Interviewer: The target is an SGNH/GDSL hydrolase family protein from Pseudomonadota: MIPVPCLILGDSHAEATATAVRNVAGQRCAVITKRGASSSAILKQTPTIAYGGVVISAGTNDADNPDLAYNLNAIRGRFRAGRVVWLMPYNREAAMTVQWVAHRWGDRVIDLAWARARKDGVHCMSYSWVARSVLRAGYVVPLHVAR

The starting design is a 69-residue minibinder: MSKRRKRLLKQIKEAQADMQEAQKELEKLHQEELKTGEPDRKKDRKVKKLLRRVYRNQERIERLKEALQ

Here is the predicted structure of the unmutated complex.
């Protein structure tokens, strides 16, 4: 049994993705996000229950953390999920770490660097593309047309 | 061939070799992880250090190649 169909977890990228999903189709996910959150902060907020799908963003705010890989692995180990996708940050060292962890767990990745960054070099101009990707692939559950 | 060009080519070869050593160790860790399922702080710190080593060598090679142009 999966008591919560999906989770959107992480930093500002996850927050923006949750907003974009809600705007595109509504969503029934738990949303646990905090702008500026380090991987250790995200770990502290990570639930230990099962989900149908999970979208995770971490690493932007502590790309140089020597424990980043450990923290990402610990986050992933907190829950069980049918499918998981990680958002790879613009920082390439952090992106490589996220990709490695995702591969270890059989998860997928979306590289945010394919989306045009804002002038800060950190955030996407738009997260609607990310939202459509996670909706199409079934990582998040929309509020449906019957509404 | 100038001494400068020979030196830059040697430095590229050294960076490539260092990167390949890190990649080989990462592959070994991948194989070990297929046998376990739990996060290990010591192993994961080693993974992060190796990934940084790969990235820094990639960056260095790009800069050296630009200097050869």
């Amino acid at each position: 049994m999966i008591p919560v169909p999906c989770l959107i977890l992480g930093d500002s990228h996850a927050e923006a993705t949750a907003t974009a999903v809600r705007n595109v189709a509504g969503q029934r996910c738990a949303v646990i996000t905090k702008r500026g959150a380090s991987s250790s902060a995200i770990l502290k907020q990570t639930p230990t229950i099962a989900y149908g799908g999970v979208v995770i963003s971490a690493g932007t705010n502590d790309a140089d953390n020597p424990d980043l890989a450990y923290n990402l692995n610990a986050i992933r180990g907190r829950f069980r999920a049918g499918r998981v996708v990680w958002l790879m940050p613009y920082n390439r060292e952090a992106a490589m770490t996220v990709q490695w962890v995702a591969h270890r767990w059989g998860d997928r990745v979306i590289d945010l660097a394919w989306a045009r960054a804002r002038k800060d070099g950190v955030h996407c101009m738009s997260y609607s593309w990310v939202a459509r990707s996670v909706l199409r692939a079934g990582y998040v559950v929309p509020l449906h047309v019957a509404r | 061939m100038s001494k400068r060009r020979k030196r830059l080519l040697k430095q590229i070869k050294e960076a490539q070799a260092d990167m390949q050593e890190a990649q080989k160790e990462l592959e070994k860790l991948h194989q070990e992880e297929l046998k376990t399922g739990e996060p290990d702080r010591k192993k994961d710190r080693k993974v992060k250090k190796l990934l940084r080593r790969v990235y820094r060598n990639q960056e260095r090679i790009e800069r050296l190649k630009e200097a050869l142009q």

How does it sit?

Designer: Two helices and their connecting loop lie against the target. Helix 1 meets the target's W100, H103 and R104, while the loop and helix 2 cover its 63–74 stretch and the helical face from R92 to W100. All structures and binding changes here are computed, with none confirmed by measurement. Residues we discuss up to 58 are the binder's, and those from 63 onward are the target's.

Interviewer: L26 in helix 1 grazes W100, and V47 in helix 2 rests against it. Does L26→F + V47→T raise binding, lower it or leave it unchanged?

Designer: Predicted binding falls sharply, with no reliable pose. Crowding or added polarity beside the tryptophan could be responsible.

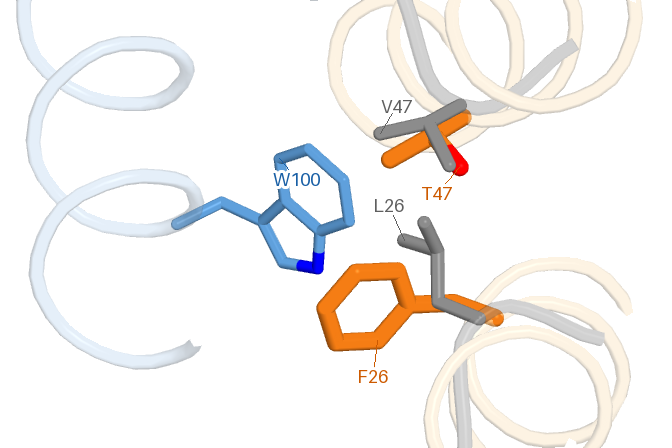
L26→F + V47→T beside W100, with old side chains gray, new ones orange and target residues blue. Here and below, any dashes link polar atoms that lie close in one sampled model; the text follows the consensus of the predictions, so the two can differ.

Interviewer: R45 in helix 2 forms a salt bridge with D67. Does R45→Y reduce binding?

Designer: Yes, greatly, in the prediction. The binder has no convincing placement, perhaps because a rigid ring fits poorly against that target loop.

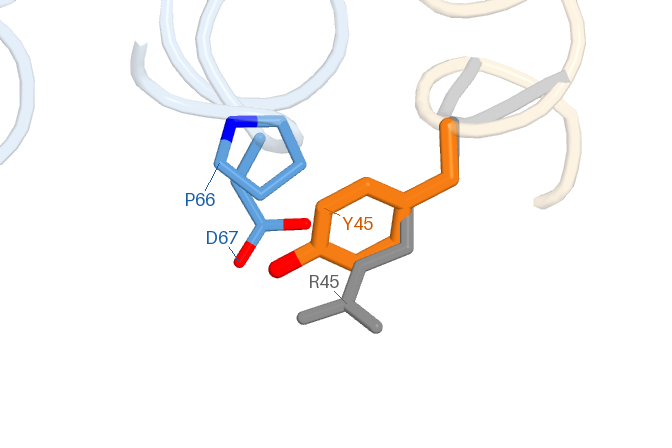
R45→Y overlaid on the earlier pose, near P66 and D67.

Interviewer: K48 in helix 2 hydrogen-bonds to A63's backbone and touches P66, L68 and T97. Would you expect L26→N + K48→T to destabilise the complex?

Designer: Yes, it is predicted to be less stable. N26 still brushes W100. T48 bonds to the backbone of P66 and A69 but loses A63, L68 and T97, so it may be too short, though either swap could contribute.

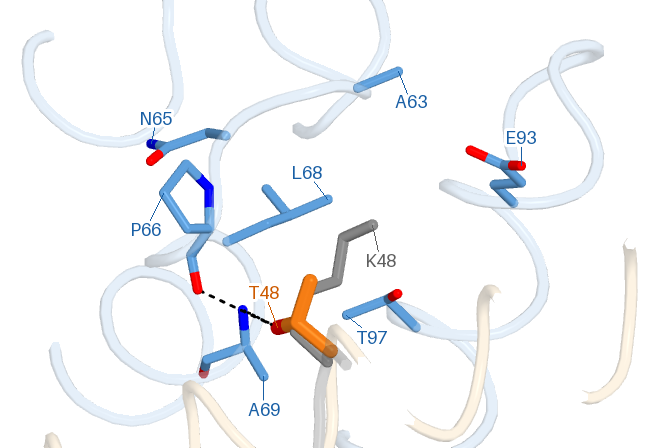
K48→T among A63, P66, L68, A69 and T97.

Interviewer: R52 in helix 2 pairs with E93. How would you classify V47→Q + R52→M?

Designer: As a large predicted decrease, with no dependable pose. A polar group arrives beside W100 while a charge pair disappears, and I can't separate them.

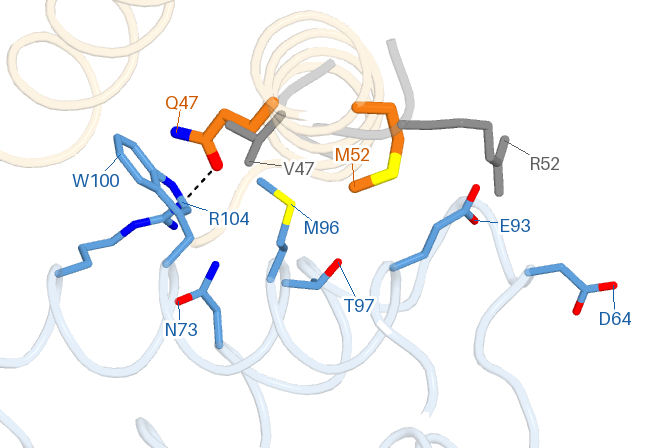
V47→Q + R52→M near E93, M96, T97 and W100.

Interviewer: R41, early in helix 2, bridges to D67 and lies against Y70. Does R41→H weaken binding?

Designer: Yes, predicted binding drops steeply and the placement becomes uncertain. Histidine, shorter and mostly neutral, probably cannot replace that salt bridge.

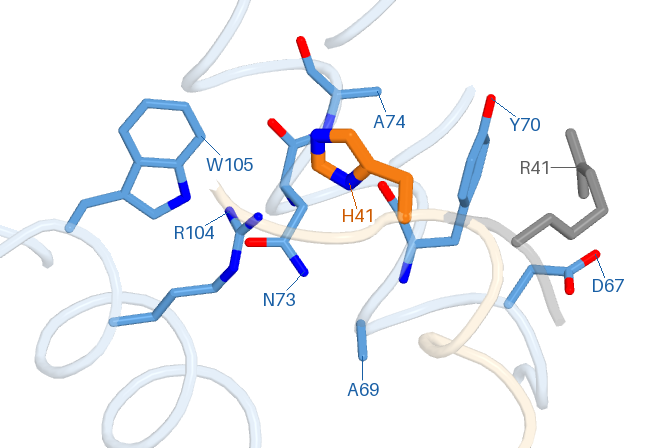
R41→H overlaid on the earlier pose, near D67 and Y70.

Interviewer: Would R41→G + R52→F, replacing the partners of D67 and E93, destabilise the complex?

Designer: Yes, severely, by prediction, and no credible pose emerges. Two salt bridges become impossible, and glycine may also loosen the helix.

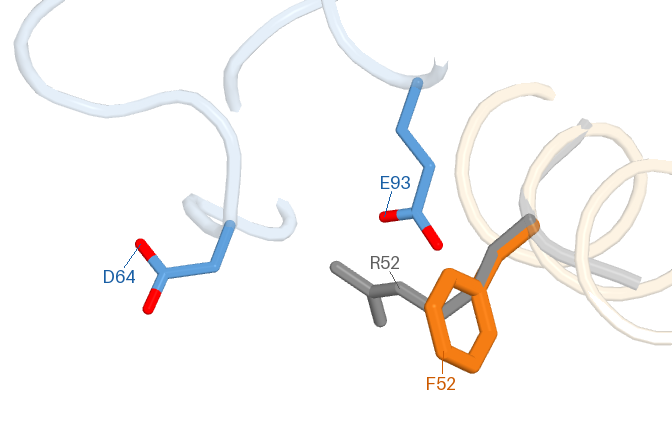
R52→F overlaid on the earlier pose, near D64 and E93.

Interviewer: E38 in the loop only skims R104, as L26 does W100. Which way does L26→E + E38→F move binding?

Designer: Far down, computationally, without a trustworthy pose. Such light contacts explain little, though a charge at 26 might disturb the packing between the binder's helices.

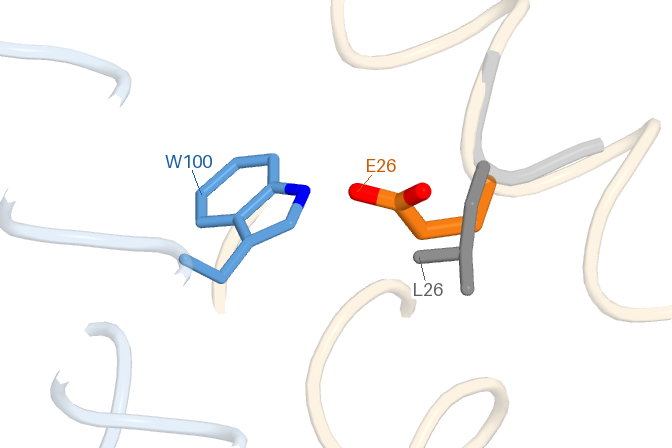
L26→E overlaid on the earlier pose, beside W100.

Interviewer: Does R45→I, replacing that partner of D67, reduce binding?

Designer: No, predicted binding holds about level. I45 only brushes P66 and D67, so this salt bridge seems dispensable, and tyrosine's problem was more likely shape. The starting sequence remains the working design.

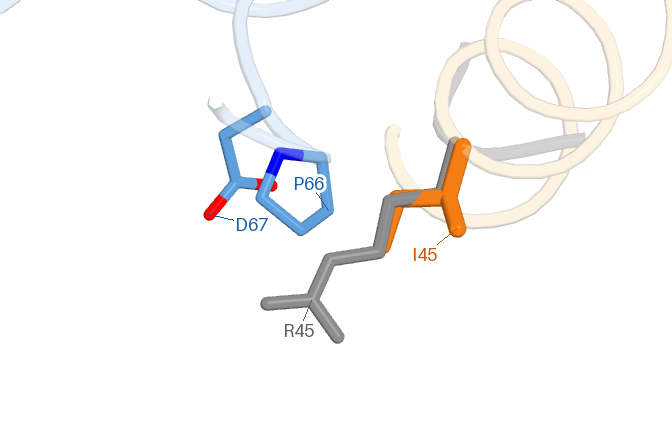
R45→I beside P66 and D67.

Interviewer: Would K48→F + R52→K destabilise the complex, given K48's bond to A63 and R52's bridge to E93?

Designer: No, it is predicted to be stabilised, and this becomes the working design. F48 lies against D64, N65, P66 and L68, while K52 touches E93 without the bridge. A broad ring plausibly suits that loop, but neither swap can be credited alone.

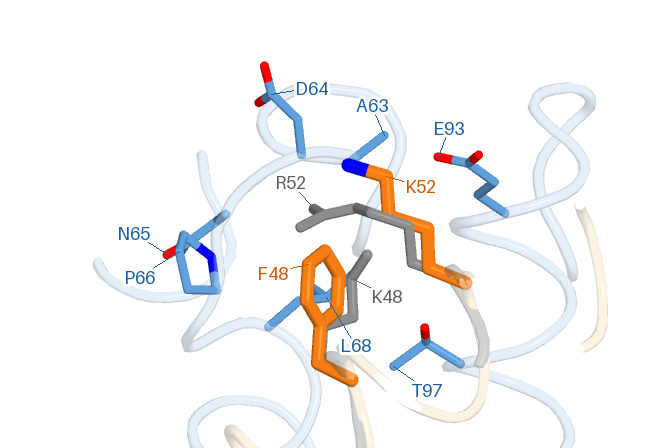
K48→F + R52→K near D64, N65, P66, L68 and E93.

Interviewer: L26 now packs against W100, and L51 in helix 2 against M96, T97 and W100. What is your call on L26→Y + L51→F?

Designer: A large predicted decrease, with no settled pose. Two bigger rings may overcrowd the area around W100.

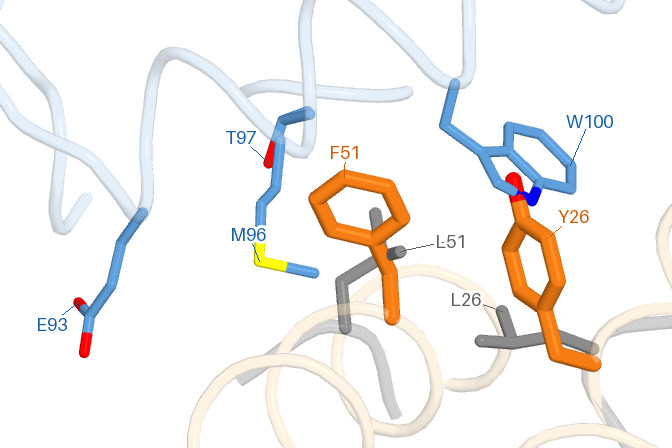
L26→Y + L51→F overlaid on the earlier pose, near M96, T97 and W100.

Interviewer: E33 in helix 1 touches W100 and forms a salt bridge with R104. Does E33→A reduce binding?

Designer: No, predicted binding increases, so the working design takes this swap too. A33 rests against R104, and the backbones of both A33 and T36 hydrogen-bond to it. P39 also gains contact with A74. The smaller side chain probably lets the binder's loop settle closer.

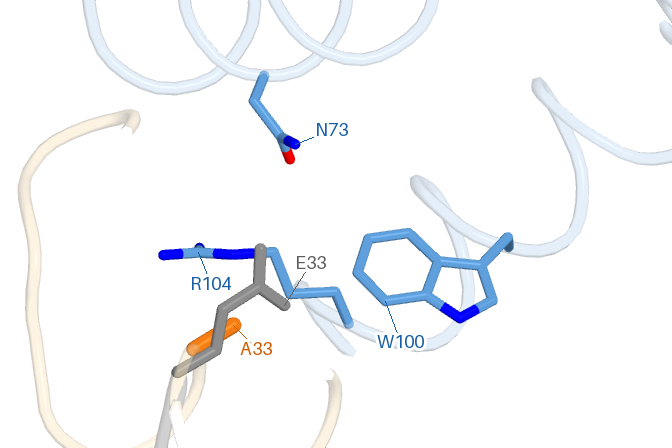
E33→A near N73, W100 and R104.

Interviewer: R45 still pairs with D67, and V54 in helix 2 touches M96. Would R45→L + V54→W destabilise the complex?

Designer: Yes, predicted stability falls, despite new bridges from K52 to D64 and R56 to E93. L45 touches P66, and W54 reaches only M96. Since isoleucine was tolerated at 45, I suspect tryptophan's bulk, without proof.

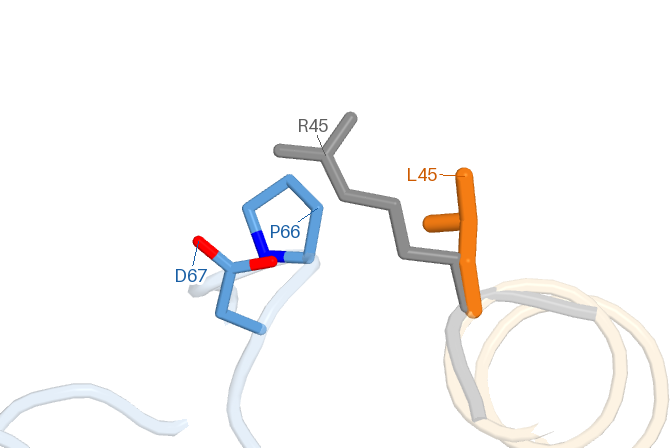
R45→L beside P66 and D67.

Interviewer: R41 still contacts D67 and Y70. Is binding higher, lower or unchanged with R41→T?

Designer: Much lower, as modelled. T41 keeps Y70 but loses D67, and T36's bond to R104 goes too. As with histidine, the missing reach and charge probably matter.

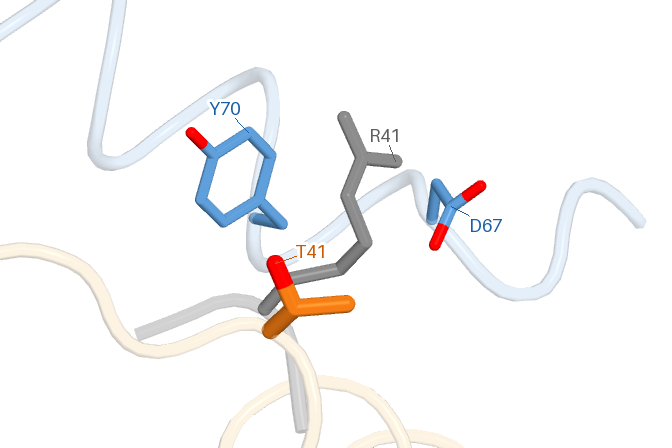
R41→T beside D67 and Y70.

Interviewer: Does E38→D + V47→A, shortening residues that skim R104 and rest on W100 respectively, reduce binding?

Designer: No, predicted binding stays about the same, and the working design stands. D38 and A47 keep those partners. G37's backbone bonds to R104 in place of A33 and T36, while K52 gains D64 and L51 loses M96, changes that may offset one another.

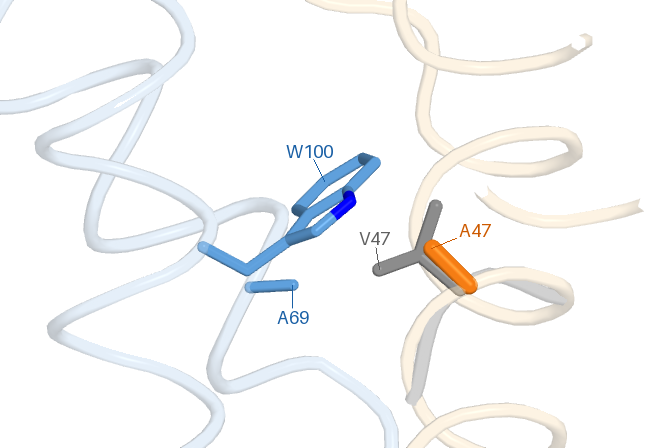
V47→A near A69 and W100.

Interviewer: Would L51→F alone, against M96, T97 and W100, destabilise the complex?

Designer: Yes, the predicted loss is large. F51 keeps all three partners, but F48 loses L68 and V54 loses M96, even as K52 bridges to D64 and E93. The ring seems to wedge its neighbours away from the target.

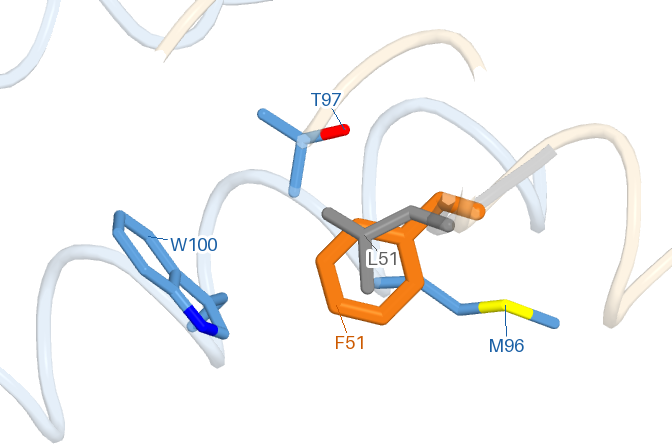
L51→F against M96, T97 and W100.

Interviewer: D44 in helix 2 touches A69 and Y70 and hydrogen-bonds to N73. How would you classify D44→E?

Designer: As a predicted decrease. E44 keeps those contacts, but H30 loses H103, T36 loses R104 and P39 loses A74. One extra carbon may push the binder's loop end outward.

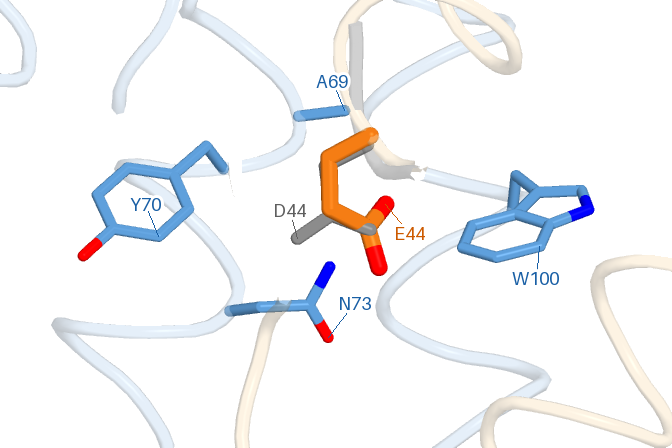
D44→E near A69, Y70, N73 and W100.

Interviewer: A33 bonds to R104 through its backbone, and R45 bridges to D67. Does A33→M + R45→Y reduce binding?

Designer: Yes, heavily, in the prediction. M33 touches R104 without the bond, Y45 moves onto P66, P39 loses N73 and F48 loses L68. Tyrosine alone was already costly, so methionine's share is unclear.

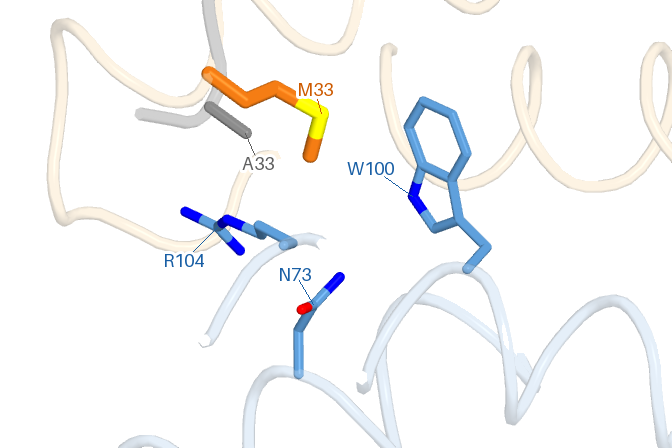
A33→M near N73, W100 and R104.

Interviewer: Q58 in helix 2 grazes M96, and D44 bonds to N73. Would D44→M + Q58→L destabilise the complex?

Designer: Yes, predicted stability drops a long way. M44 keeps A69 and Y70 and reaches W100, but loses the N73 bond. L58 makes no lasting contact, and P39 loses A74. That fits a need for a short polar residue at 44, though L58 may contribute.

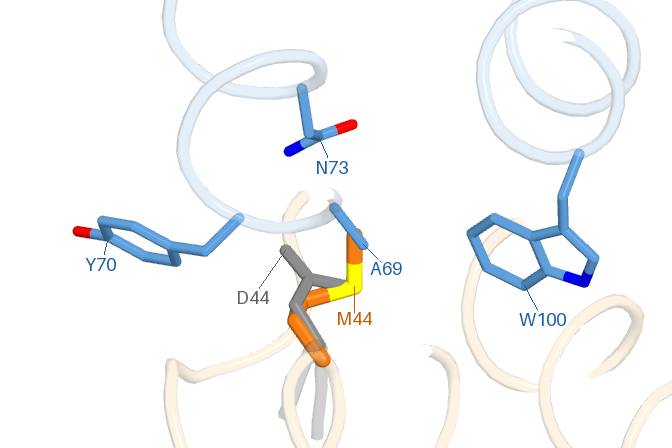
D44→M near A69, Y70, N73 and W100.

Interviewer: L29 in helix 1 barely meets W100, and D40 in the loop barely meets Y70. What does L29→I + D40→L do to binding?

Designer: Predicted binding decreases greatly. I29 packs against W100 and L40 still skims Y70, but both backbone bonds to R104 vanish and P39 loses Y70. Aspartate often caps the start of a helix, so replacing D40 might reshape the loop, though I29 could also be responsible.

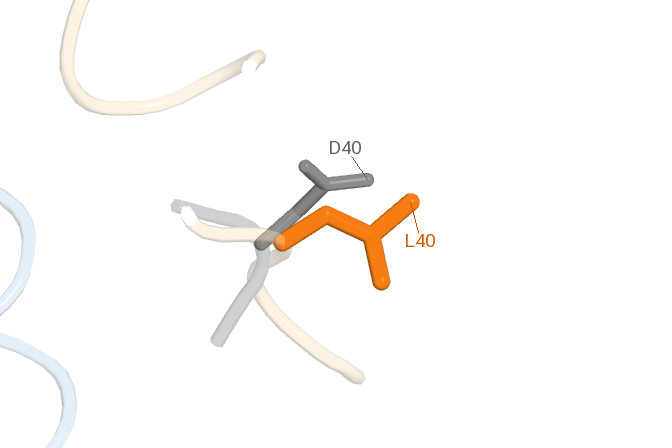
D40→L, with no target residue close enough to be drawn.

Interviewer: Which design comes out best overall?

Designer: The one carrying E33→A + K48→F + R52→K. Its modelled interface is confident, and it is predicted to bind far better than the start: MSKRRKRLLKQIKEAQADMQEAQKELEKLHQEALKTGEPDRKKDRKVFKLLKRVYRNQERIERLKEALQ

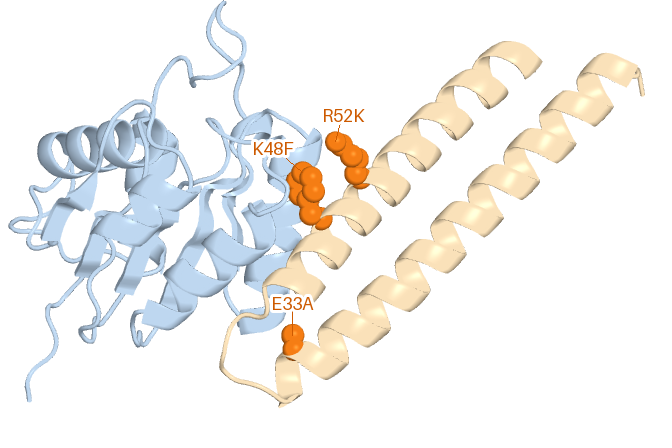
The whole final complex, with the target pale blue, the binder pale orange and side chains that differ from the start as orange spheres.

Interviewer: So what does this target want from a binder?

Designer: The predictions favor closely fitted nonpolar side chains on the target's M96, T97 and W100: leucine at binder positions 26 and 51, and something small at 47, with V54 and Y55 extending the patch. Along the target's 64–74 stretch, they favor arginine at 41 for D67, aspartate at 44 for N73, P39 against Y70 and A74, and phenylalanine at 48 over P66 and L68, this last seen only together with lysine at 52. Alanine at 33 appears to let the binder's backbone engage R104.

They disfavor aromatic rings at 45 and 51, longer side chains at 44 and shorter ones at 41. Polar residues at 47 and changes at 26 or 40 look risky, though they appear only in paired swaps. Salt bridges deserve individual judgment: R41's seems crucial to predicted binding, R45's is expendable, and the design does better without E33's.